# A helical minibinder for a CdiI immunity protein

A phenylalanine sits at the very end of our target's sequence, an aromatic ring on a loop beside a patch of strands. The target is a CdiI immunity protein domain-containing protein from Enterobacterales. Every structure and binding effect described here was computed; nothing was measured.

The target: MFIVYLWDKVVGESITALEDFPGNESFLIRDDRCRYPLLSELSNCDMEIFSDEQLGELREEISNLMRYELSGQDVQDYLLSVIALIDQADSDSKSILFSPF

The starting binder, 77 residues long: SADDYLPMMGLVVKPLEGIKEELPEEAIDLLEELEILTIEAEENRYENRKRFEELIEEFKEVLKELKEVVEEWRASQ

Predicted starting complex, target first:
């Protein structure tokens, strides 16, 4: 399971985390580097952070997961919460951190 | 970047310390290695950039091993 954080790179601390969604690694990790250049960087064994101009790209990739790849109301609601966190990070000049623990 | 990664290393170490006595011995050994790597990375950050970057990569390798051990342990519970 990934924990998805709003991260402050300047202080080096998490601000908040999304609610747990067991098994989210199964739909967040993408193998298609052409369609999902950022989500294909995710590993269930490492941390990954996205900042600045990457946030717009990440948002688009999450939107494409919702639109073309995934169904189910609970998954759609979770991915909307990811988008909301990305929008907050972008607005506040913060980062999105994926942690495997 | 390696400079961005260093503060993130605490996200793994601190939560596992809270349940350390419940973990299998192999996971405890790996967690202790992560703690040592964090300290060494901090010590080399400005004085030896090549060594600092090598320590970050070593941390990632140990973290992968820890994740595998913890997942196997949880599946056996």
């Amino acid at each position: 399971m990934f924990i998805v954080y709003l991260w402050d790179k300047v202080v080096g601390e998490s601000i908040t985390a999304l609610e747990d969604f067991p098994g989210n690694e199964s739909f967040l990790i993408r193998d298609d580097r052409c369609r999902y250049p950022l989500l294909s960087e995710l590993s269930n064994c490492d941390m990954e952070i996205f900042s600045d101009e990457q946030l717009g790209e990440l948002r688009e990739e999450i939107s494409n997961l919702m639109r073309y790849e995934l169904s189910g109301q609970d998954v759609q609601d979770y991915l909307l919460s990811v988008i909301a966190l990305i929008d907050q990070a972008d607005s506040d000049s913060k980062s999105i951190l994926f942690s495997p623990f | 970047s390696a400079d961005d990664y260093l503060p993130m290393m605490g996200l793994v170490v601190k939560p596992l310390e809270g349940i350390k006595e419940e973990l299998p011995e192999e996971a405890i050994d790996l967690l202790e290695e992560l703690e040592i790597l964090t300290i060494e990375a901090e010590e080399n950050r400005y004085e030896n950039r090549k060594r600092f970057e090598e320590l970050i990569e070593e941390f990632k390798e140990v973290l992968k091993e820890l994740k595998e051990v913890v997942e196997e342990w949880r599946a056996s519970q």

That phenylalanine is F101. In the starting model, binder helix 1 lay across target Y5, W7, M47 and L97 and reached F101, while helix 3 met F101 and the loop from N44 to D46. Each step altered the best design so far, the incumbent.

## K14R

We began with K14R, which reduced predicted binding. Neither lysine nor arginine at this helix 1 position held a steady target contact. Binder L16 and L66 lost touch with F101, possibly outweighing a new hydrogen bond from binder K67 to the N44 backbone.

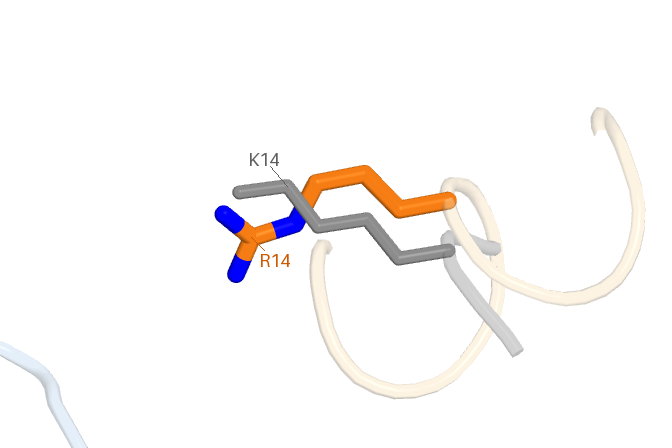
Binder K14R, with no target residue close enough to draw; close-ups show old side chains in gray, new ones in orange and target residues in blue. In every panel, a dashed line is a polar contact in that particular model; the discussion ignores those that don't recur across predictions.

## L63F

L63F gave a far poorer predicted binder. The leucine, on helix 3, had rested against target F101, and with phenylalanine no reliable pose emerged. Perhaps this version of the interface could not adjust to the larger ring.

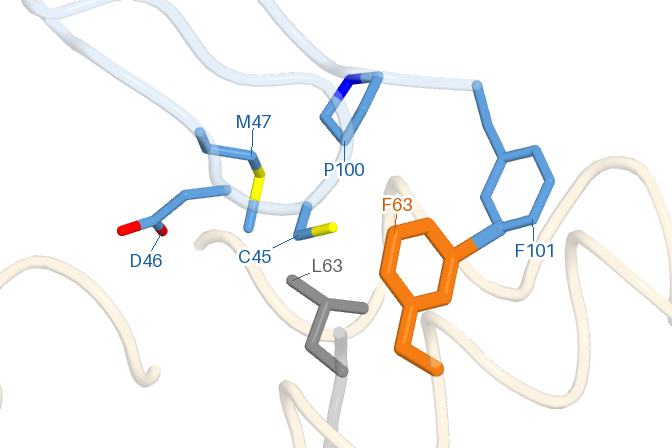
Binder L63F with target C45, D46, M47, P100 and F101.

## M8F

With M8F, predicted binding fell sharply. The methionine had reached from helix 1 to target W7, M47, I49 and L97; the variant could not be placed with confidence. A flexible chain may fit among those hydrophobic groups better than a rigid ring.

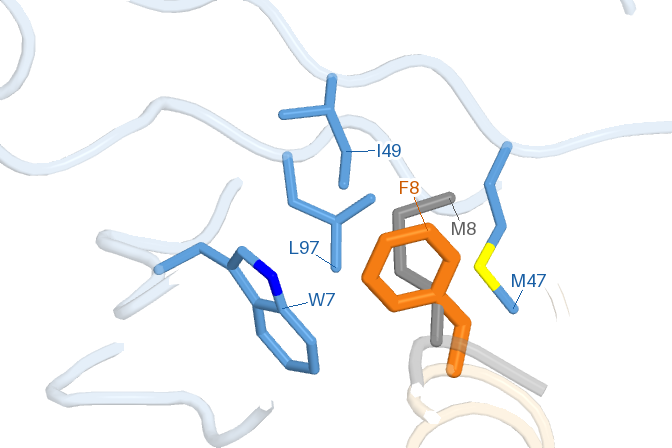
Binder M8F with target W7, M47, I49 and L97.

## E71R

E71R was far inferior by the score. On helix 3, the glutamate had hydrogen-bonded to target N44. Arginine reversed the charge and replaced an acceptor with a donor, but without a trustworthy pose the cause stayed uncertain.

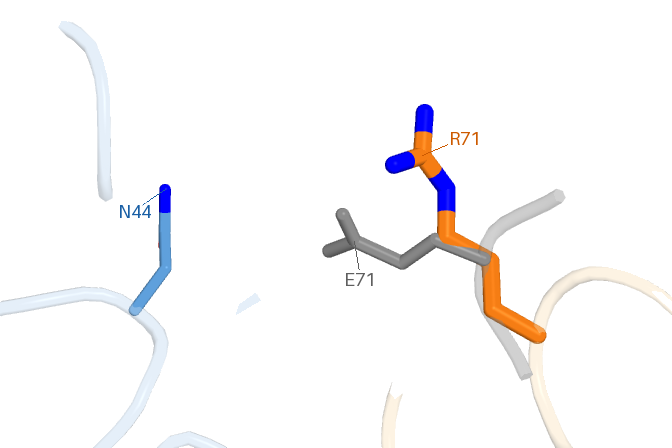
Binder E71R with target N44.

## M9L

Next came M9L, and predicted binding was reduced. The methionine on helix 1 had only grazed target M47; leucine made no lasting contact. Binder K60 gained a salt bridge to D46 and K67 a hydrogen bond to the N44 backbone, but L16 and L66 left F101, and K67 stopped packing against C45. Polar gains apparently did not repay lost packing.

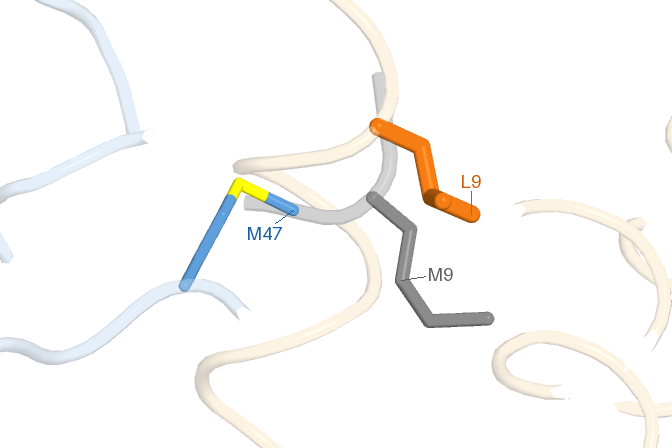
Binder M9L with target M47.

## F59H

F59H also made a poorer predicted binder. This helix 3 phenylalanine had brushed target M47, and histidine kept no steady contact, although binder V12 gained P100. The contacts explained little; the more polar ring may have supported the helices less well.

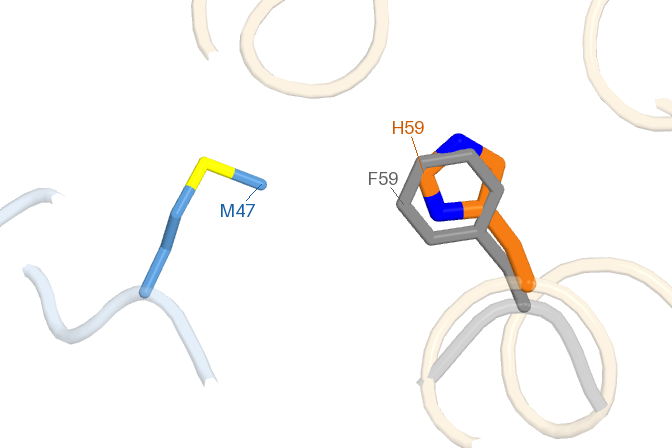
Binder F59H with target M47.

## K14R and L63F

Pairing K14R with L63F greatly reduced predicted binding. Binder K14 had no steady partner to lose, L63 had touched target F101, and the variant found no convincing pose, just as with L63F alone.

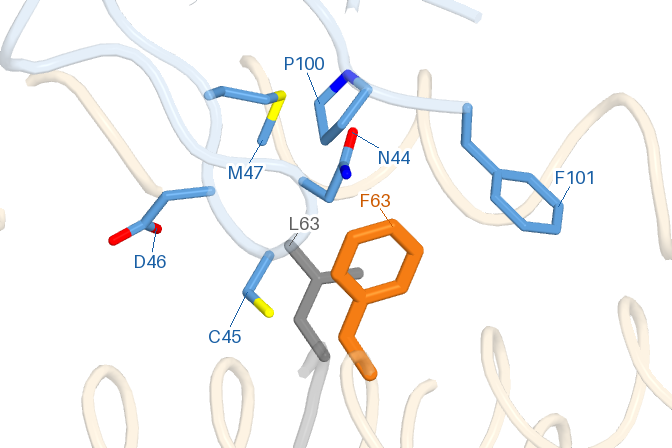
L63F in the binder also carrying K14R, with target N44, C45, D46, M47, P100 and F101.

## L11F and L63F

L11F together with L63F left predicted binding about unchanged, so the starting design remained the incumbent. On helix 1, F11 kept the leucine's contacts with target Y5, W7 and L97 and added S14. F63 now spread beyond F101 to C45, D46, M47 and P100. Binder K67 gained P100, while D4 lost its salt bridge to target K9. So a ring could fit at position 63, and F11 seemed to offset its cost.

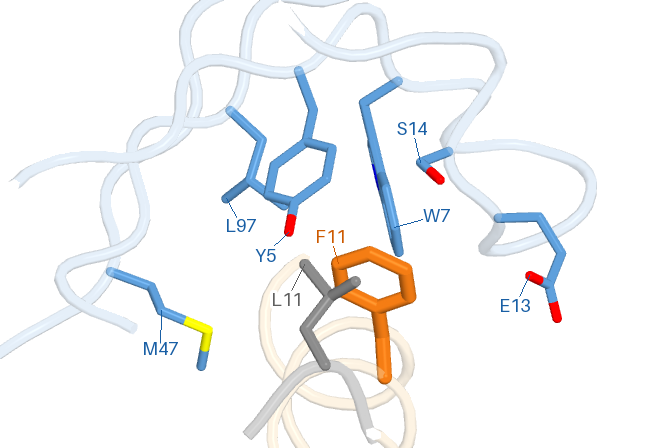
L11F in the binder also carrying L63F, with target Y5, W7, E13, S14, M47 and L97.

## P7R

Predicted binding dropped steeply with P7R. The proline in helix 1 had sat against target G12, and the arginine variant had no dependable pose. Glycine allows a close approach, which probably suited a compact ring better than a long, charged chain.

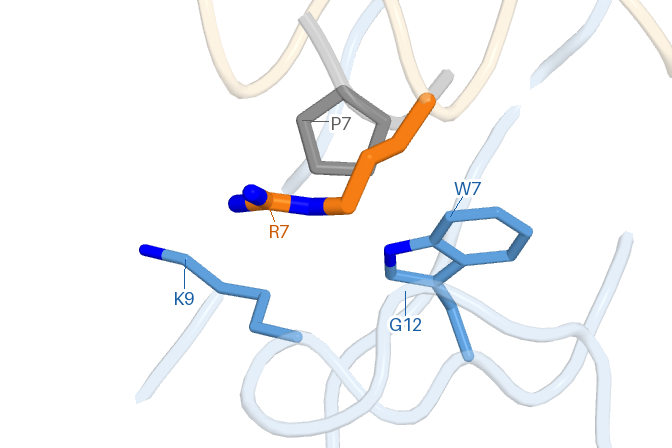
Binder P7R with target W7, K9 and G12.

## L16E

L16E produced a much poorer predicted binder. The leucine on helix 1 had packed against target F101; with glutamate, the complex could not be modelled confidently. A carboxylate is costly to remove from water and was probably a poor neighbour for that ring.

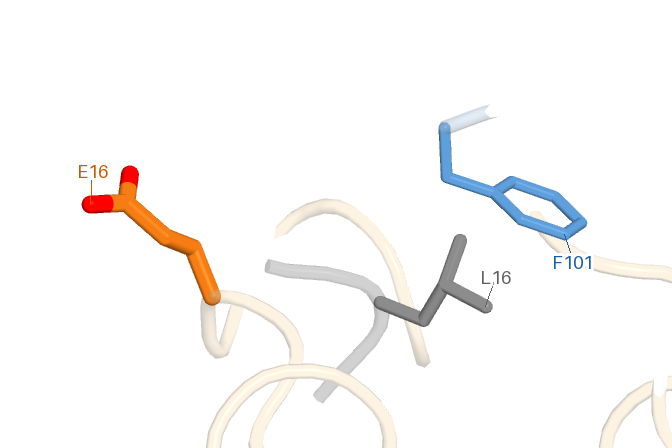
Binder L16E, laid onto the earlier design's pose, with target F101.

## M8L and L63F

The combination of M8L and L63F was far inferior by the score. No credible pose replaced the one in which binder M8 met target W7, M47, I49 and L97, and L63 met F101. Because L63F alone had done the same, this step said little about leucine at position 8.

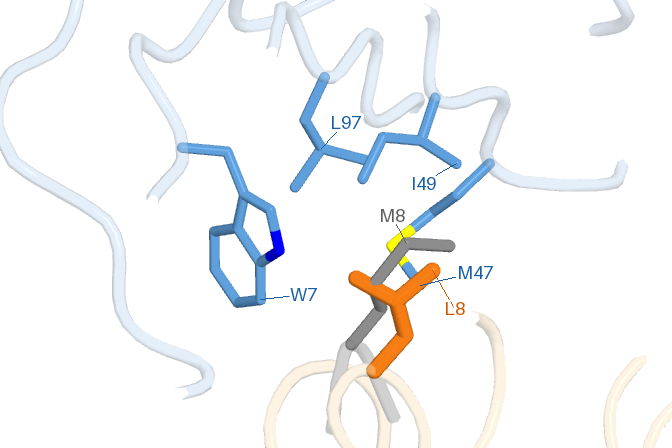
M8L in the binder also carrying L63F, with target W7, M47, I49 and L97.

## K64F

K64F reduced predicted binding by a wide margin. Both side chains reached from helix 3 to target C45. Binder K67 lost its own packing there, and K60 gained a salt bridge to D46. Such modest shifts did not account for so large a drop.

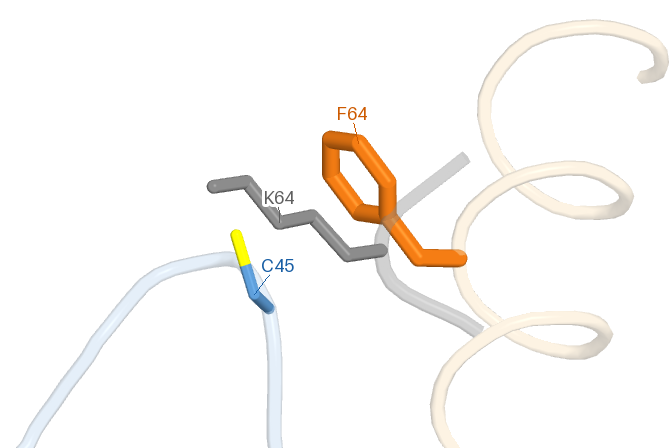
Binder K64F with target C45.

## L11F

On its own, L11F greatly improved predicted binding and became the incumbent. The ring retained target Y5, W7 and L97 and extended to S14, while binder V12 and K67 both gained P100. A broad aromatic face probably covered these strands, with their own aromatic residues, more fully than leucine had.

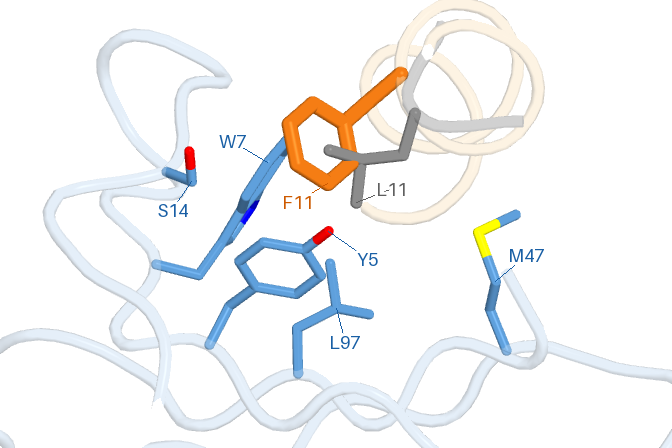
Binder L11F with target Y5, W7, S14, M47 and L97.

## P15V and L63F

Adding P15V and L63F to the F11 incumbent gave a better predicted binder, and both changes were carried forward. On helix 1, proline had scarcely reached target F101, whereas valine packed against it. F63 again extended from F101 to C45, D46, M47 and P100. Binder V12 lost P100, and K67 lost its hydrogen bond to that residue's backbone.

Remember that F11 and F63 without V15 had merely matched the start. Valine therefore seemed to help in this setting, perhaps by restoring a backbone hydrogen bond in the helix and closing in on F101. It was never tried without F63.

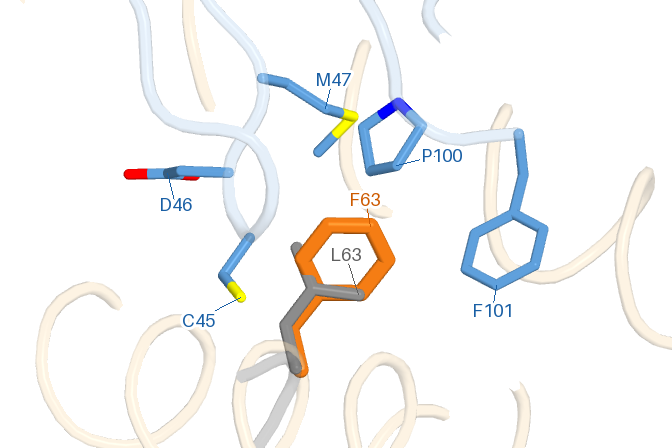
L63F in the binder also carrying P15V, with target C45, D46, M47, P100 and F101.

## K64E and K67R

Together, K64E and K67R were inferior to the new incumbent by the score. On helix 3, E64 still touched target C45. R67 kept N44, C45, P100 and F101 and added a hydrogen bond to the N44 backbone, while binder E71 lost its bond to N44. Neither change could be singled out as the cause.

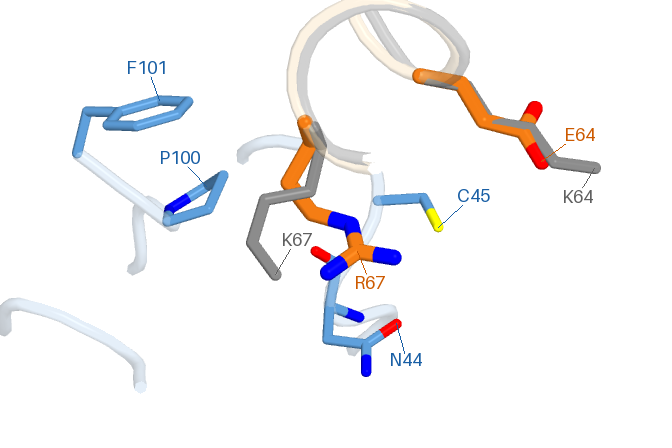
Binder K67R and K64E with target N44, C45, P100 and F101.

## K67Y

K67Y left predicted binding essentially unchanged, and the incumbent stayed. Like lysine, tyrosine lay against target N44, C45, P100 and F101, suggesting that packing mattered more here than charge. Binder E71 again lost its hydrogen bond to N44, so that bond appeared dispensable in this variant.

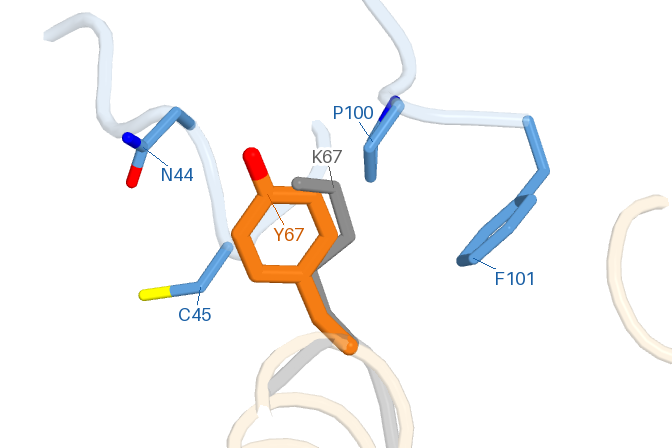
Binder K67Y with target N44, C45, P100 and F101.

## What this target wants

The best design carried L11F, P15V and L63F. It was a far better predicted binder than the start, with a confidently modelled interface.

Its sequence: SADDYLPMMGFVVKVLEGIKEELPEEAIDLLEELEILTIEAEENRYENRKRFEELIEEFKEVFKELKEVVEEWRASQ

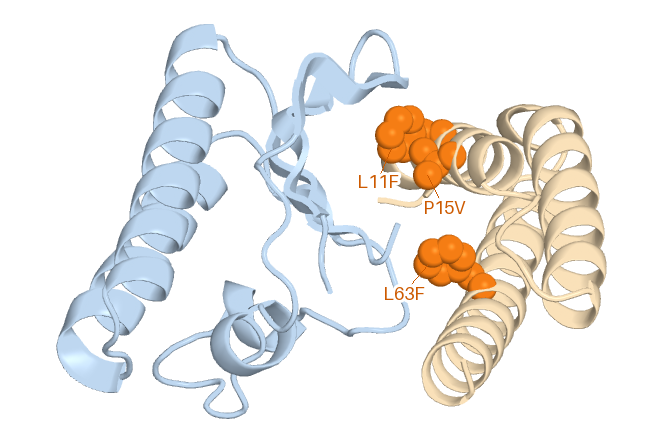
The final complex, with the target in pale blue, the binder in pale orange and the side chains that differ from the start as orange spheres.

The predictions favor covering two neighbouring hydrophobic areas. Over the target's strands, they favor an aromatic ring at binder position 11, the clearest single gain, alongside flexible M8 and compact P7. Around target F101, they favor a nonpolar collar of binder V12, V15, L16, F63, L66 and V70. The ring at 63 depended on context, appearing in an improved design only with both F11 and V15.

Along the target's N44 to D46 loop, the predictions support keeping binder K64 and E71, with lysine or tyrosine at 67; binder Y5 supplied an untested hydrogen bond to D46. They argue against charge at 16, arginine at 7 or 71, and phenylalanine at 8 or 64. They also counsel care with binder M9, K14 and F59, where the replacements tried reduced predicted binding even though those residues had little or no contact with the target.